User: How can an antibody grip a surface where charged side chains sit among exposed hydrophobic ones? The target is a bacterial DUF5615 domain-containing protein.

Target sequence: MKPRFLLDENINRAIQRQLRRQHPSLEVLAVGDPGAPPSGTSDPDILNWIEENSYLLVTENRSTIPAHLSDHFASGRHIPGLFWVRPGAGVGRIIEELHLIWLASATEEYRDRTLFIPLD

Starting Fv: VH: EVQLVQSGAEVKKPGSSVKVSCKASGGSFRNSDISWVRQAPGQGLEWMGVIVLIKGFANYAQKFQGRVTITADESTSTAYMELSSLRSEDTAVYYCARSQMPISAFEYWGQGTLVTVSS VL: NFMLTQPHSVSESPGKTVTISCTRSSGSIDELLIQWYQQRPGSAPTTVIYENKYRPSGVPDRFSGSIDSSSNSASLTISGLKTEDEADYYCQSFDMDSEVTVFGGGTKLTVL

Reply: It has to cover the nonpolar patches while finding partners for the charges it shields from water. At the start, heavy chain (HC) D33 pairs with target R113, and light chain (LC) K53 and E99 pair with target D71 and R86. Both CDR3 loops lie against target W84 and F116. Numbering is sequential along each chain. All structures and outcomes here are computed, and none is measured. Each trial is compared with the template, the best design so far.

User: What do LC D30E and D97Y do?

Reply: The variant ranks higher and becomes the template. In CDR-L3, D97 only grazes target R62, whereas tyrosine rests against it, plausibly because an aromatic face suits arginine's flat charged group. LC position 30 loses its faint contact with target S63. Tyrosine seems the likelier contributor, but neither replacement is tested alone.

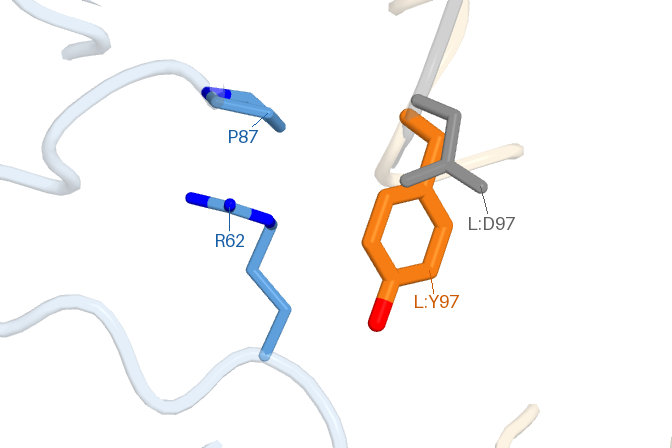
LC D97Y is shown with the old side chain gray, the new one orange, and target R62 and P87 blue. Dashes in these pictures mark polar contacts in a single prediction; the text follows the consensus of the predictions, so the two can differ.

User: How about HC N31H with K55E?

Reply: Predicted affinity falls sharply. In the template, HC N31 lies against target R113, while HC K55 hydrogen-bonds to target Y110 and touches L119. The variant cannot be placed reliably, so its contacts are unknown. A carboxylate may suit the largely hydrophobic surroundings of HC position 55 poorly.

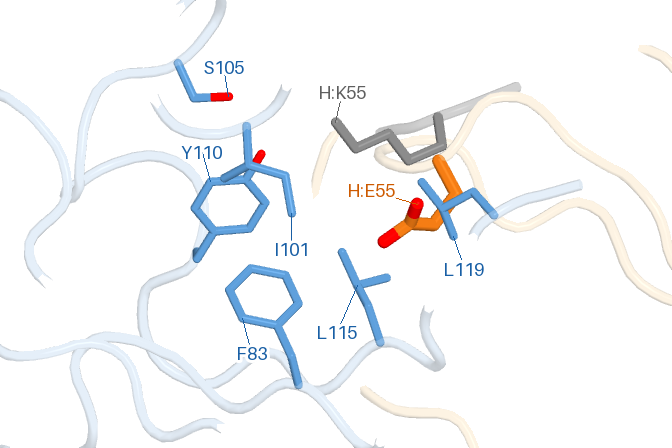
HC K55E is overlaid on the template's pose near target F83, Y110, L115 and L119.

User: And HC M101N and I103P with LC Y54H and M96F?

Reply: This set scores below the template. HC N101 gives up methionine's contact with target F73 but hydrogen-bonds to the target backbone at D112 and T114. HC P103 loses isoleucine's hold on target P66 and L69, and LC H54 loses tyrosine's hydrogen bond to target D71. LC F96 gains a backbone hydrogen bond to target R62 but leaves F116. The losses may outweigh the new bonds.

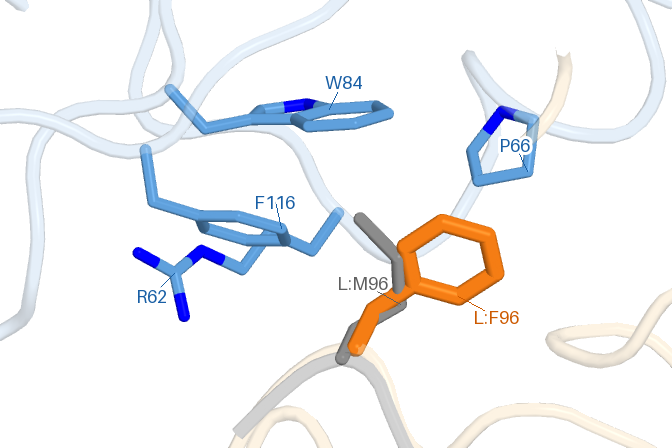
LC M96F appears with target R62, P66, W84 and F116.

User: What happens with HC D33E and I103L?

Reply: They are predicted to destabilize the complex greatly. The binder sits differently: the salt bridge from HC position 33 to target R113 disappears, and HC L103 meets target R62 and F116 instead of P66 and L69. Both replacements preserve chemical class, so length or branching probably matters at one or both positions.

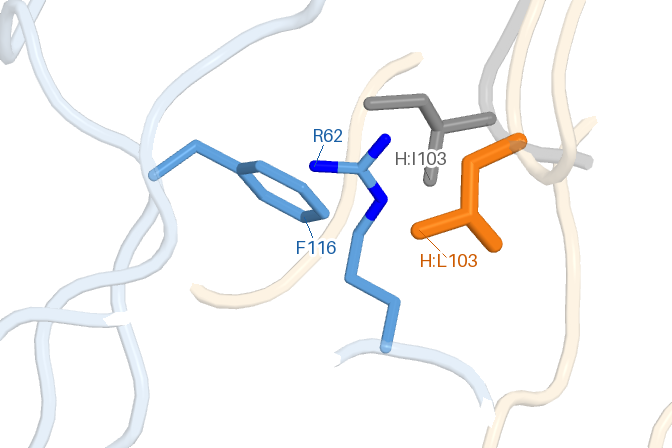
HC I103L is shown by target R62 and F116, with the template overlaid on the variant's pose.

User: What about HC N31M and K55H with LC M96W and E99L?

Reply: The variant ranks far lower. LC L99 still touches target R86 but cannot form glutamate's salt bridge, and LC W96 loses target P66 and F116. HC H55 trades the hydrogen bond to target Y110 for contact with L115, and HC I103 leaves target P66 and L69. New contacts, including HC M31 with target E109, apparently do not compensate.

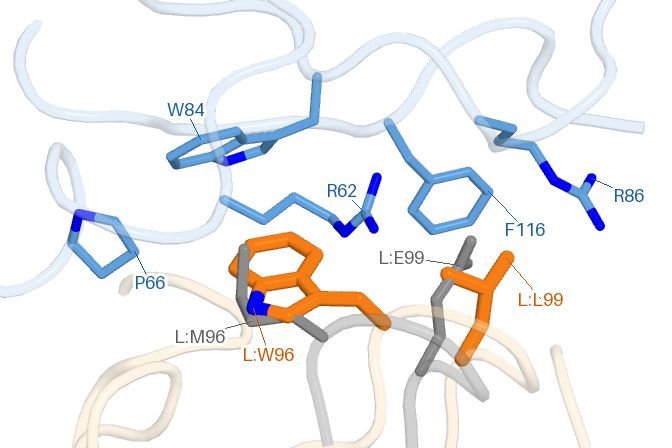
LC M96W and E99L are drawn with target R62, W84, R86 and F116.

User: How do HC N31W and F57W fare?

Reply: A much weaker binder is expected. HC W31 reaches target E109 and makes a backbone hydrogen bond to R113, while HC W57 keeps phenylalanine's contact with target D120. Elsewhere, HC I54, M101 and I103 lose target E109, D112 and L69, respectively. The larger rings may nudge neighboring loops out of place.

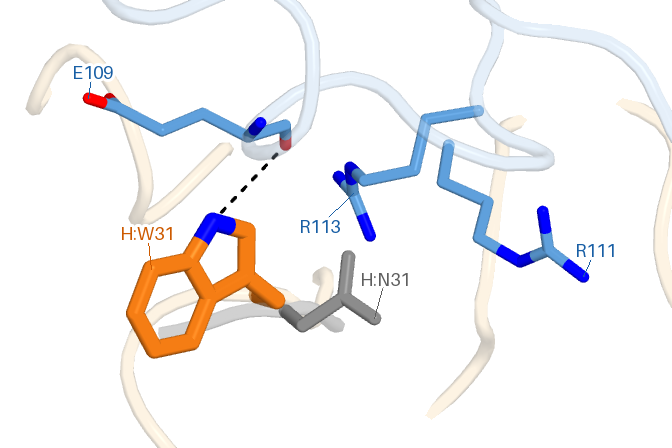
HC N31W appears beside target E109, R111 and R113.

User: And HC I103T with LC E99R?

Reply: This pair scores far below the template, and no dependable binding arrangement emerges. Threonine brings a hydroxyl to where isoleucine covers target P66 and L69. Arginine puts a positive charge where glutamate pairs with target R86. Poorer hydrophobic contact and charge repulsion are both plausible causes.

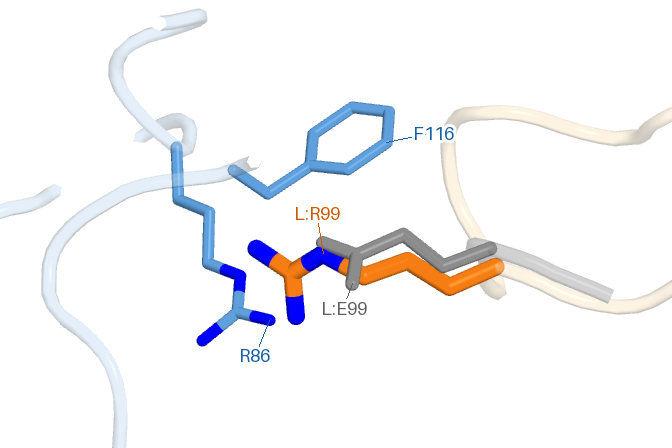
LC E99R is overlaid on the template's pose near target R86 and F116.

User: What do HC M101N and LC Y54R do together?

Reply: Predicted affinity rises, and both enter the template. HC N101 leaves target F73 but hydrogen-bonds to D112, R113 and T114, partly through their backbone, which suits a short amide. LC R54 replaces tyrosine's hydrogen bond to target D71 with a salt bridge and also bonds to S70. Meanwhile, LC K53 loses its bridge to target D71, and LC L33 loses target A67. The result suggests that the earlier set containing HC M101N suffers from its other replacements.

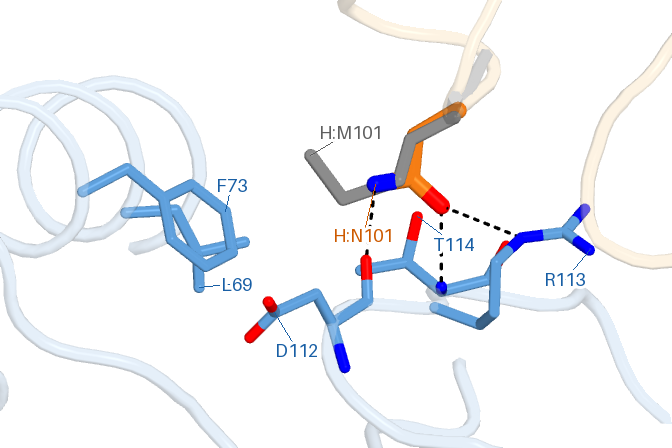
HC M101N is shown among target F73, D112, R113 and T114.

User: How about HC D33S and F57L?

Reply: The design ranks much lower, and its placement is too uncertain to read contacts from. Serine lacks the charge that pairs HC D33 with target R113, and leucine removes the ring lying against target L119 and D120. The missing salt bridge is a reasonable suspect, though this trial does not isolate it.

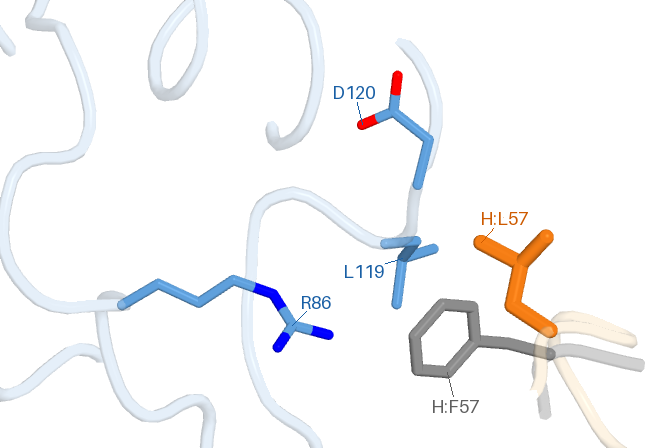
HC F57L appears with target R86, L119 and D120.

User: What comes of HC K55V with LC Y97E?

Reply: Predicted affinity is essentially unchanged, so the template stays. HC V55 keeps target L119 but loses the hydrogen bond to Y110, and LC E97 lets go of target R62. Either those contacts are dispensable here or the replacements offset each other.

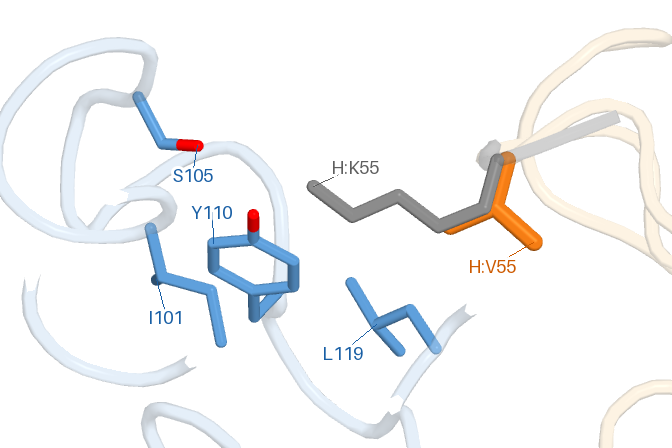
HC K55V is drawn near target I101, S105, Y110 and L119.

User: And HC P102T with I103P?

Reply: These are predicted to destabilize the complex severely. HC T102 loses proline's contact with target F116, and HC P103 meets target T114 instead of P66 and L69. HC N101 also loses its bond to the target D112 backbone, and HC R30 its salt bridge to target E109. Moving a rigid proline along CDR-H3 probably reshapes the loop.

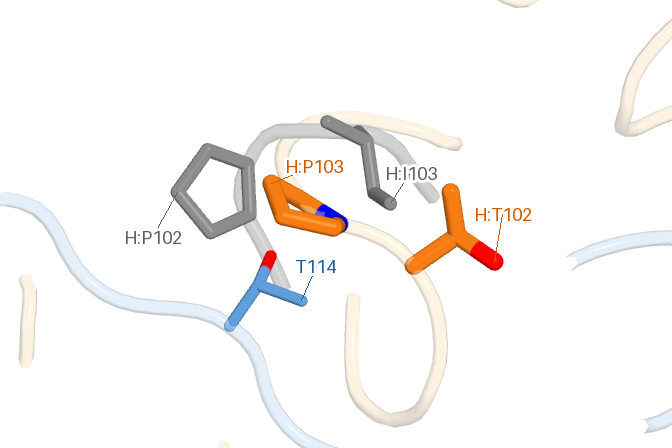
HC P102T and I103P are shown by target T114, with the template overlaid on the variant's pose.

User: What about HC K55W and F57T with LC E30D and R54Y?

Reply: This combination scores above the template and takes its place. HC W55 gives up lysine's hydrogen bond to target Y110 but spreads across F83, L115, I117 and L119, a hydrophobic patch suited to a broad ring. HC T57 loses target D120 and only brushes L119. Both LC replacements restore starting residues: position 30 stays clear of the target, Y54 again hydrogen-bonds to target D71, and LC K53 and L33 regain target D71 and A67. Tryptophan is an appealing explanation, but its share cannot be separated.

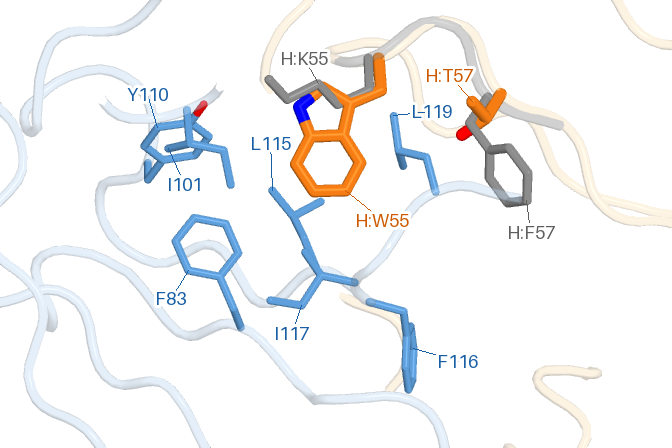
HC K55W and F57T appear with target F83, Y110, L115, I117 and L119.

User: How does HC D33W fare with LC E31N, L33H and E51Q?

Reply: Predicted affinity falls steeply, and the model settles on no trustworthy complex. In the template, HC D33 pairs with target R113, LC L33 covers target P66, A67 and S70, LC E51 hydrogen-bonds to target S70, and LC E31 skims target S63. The replacements may disturb both the charge pair and the hold on the helix.

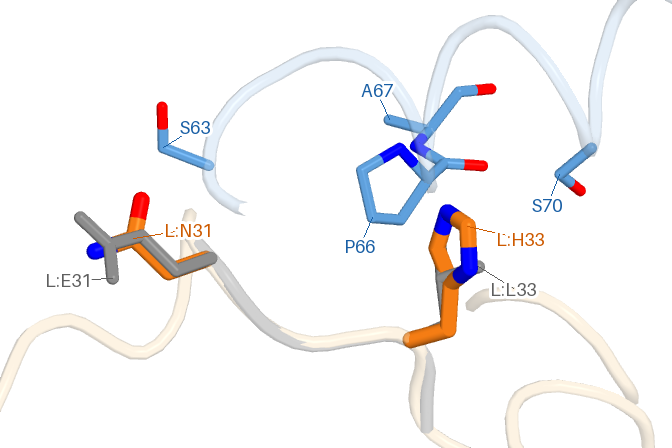
LC L33H and E31N are overlaid on the template's pose near target S63, P66, A67 and S70.

User: And HC N31Y and W55L with LC L33P and E99W?

Reply: This is expected to be a far weaker binder, with no reliable geometry to inspect. HC L55 offers the hydrophobic patch less surface, LC W99 cannot form the salt bridge to target R86, LC P33 may distort CDR-L1, and HC Y31 adds bulk beside target R113. Any of these could contribute.

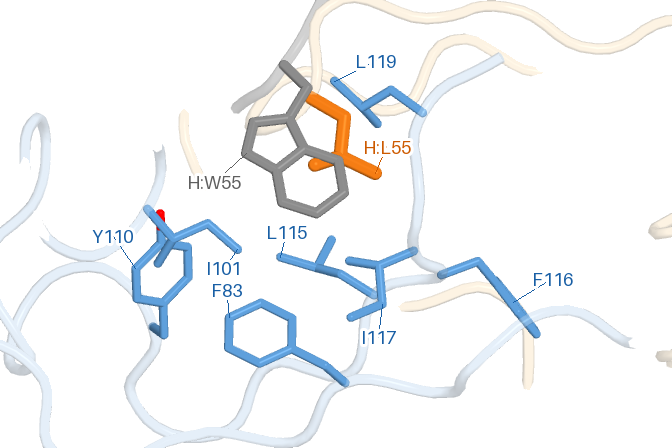
HC W55L is overlaid on the template's pose near target F83, L115, I117 and L119.

User: What do HC N101S, P102Q and I103L do with LC F94G?

Reply: They score far below the template. HC S101 loses asparagine's hydrogen bonds and scarcely reaches target T114. HC L103 keeps target P66 but loses L69. HC Q102 still touches target F116, whereas LC G94 has no ring to lay against it. The center of the interface appears to loosen.

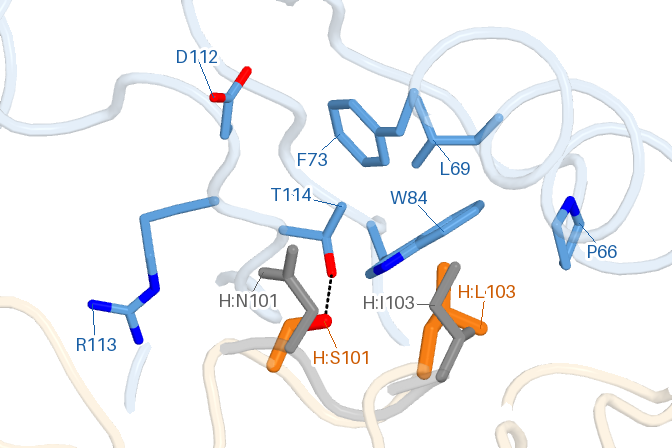
HC N101S and I103L are drawn with target P66, L69, D112 and T114.

User: Which design ranks highest overall?

Reply: The one carrying HC K55W, F57T and M101N with LC D97Y. It ranks far above the start, and its interface is predicted with confidence.

Its sequence: VH: EVQLVQSGAEVKKPGSSVKVSCKASGGSFRNSDISWVRQAPGQGLEWMGVIVLIWGTANYAQKFQGRVTITADESTSTAYMELSSLRSEDTAVYYCARSQNPISAFEYWGQGTLVTVSS VL: NFMLTQPHSVSESPGKTVTISCTRSSGSIDELLIQWYQQRPGSAPTTVIYENKYRPSGVPDRFSGSIDSSSNSASLTISGLKTEDEADYYCQSFDMYSEVTVFGGGTKLTVL

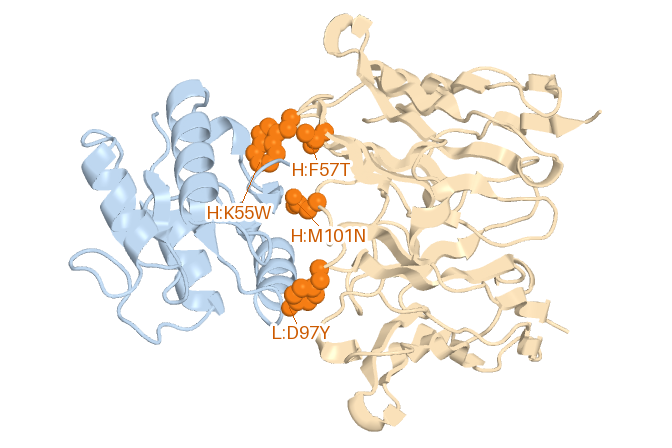
The whole complex shows the target pale blue and the binder pale orange, with side chains that differ from the start as orange spheres.

User: So what does this target want from a binder?

Reply: The predictions favor matched charges: aspartate at HC 33 for target R113, glutamate at LC 99 for target R86, and a basic CDR-L2 side chain for target D71. They favor asparagine at HC 101 for the target backbone at D112 and T114, and a hydrogen-bonding partner such as LC E51 for target S70.

For the nonpolar surface, they favor a broad aromatic at HC 55 over target F83, L115, I117 and L119. HC I103 and LC L33 cover the target helix beginning at P66, while HC P102 with LC F94 and M96 surrounds target F116.

They disfavor variants that replace HC D33 or LC E99, enlarge HC N31, or alter HC P102 or I103, even conservatively. Because every trial combines replacements, these preferences for single positions remain inferences.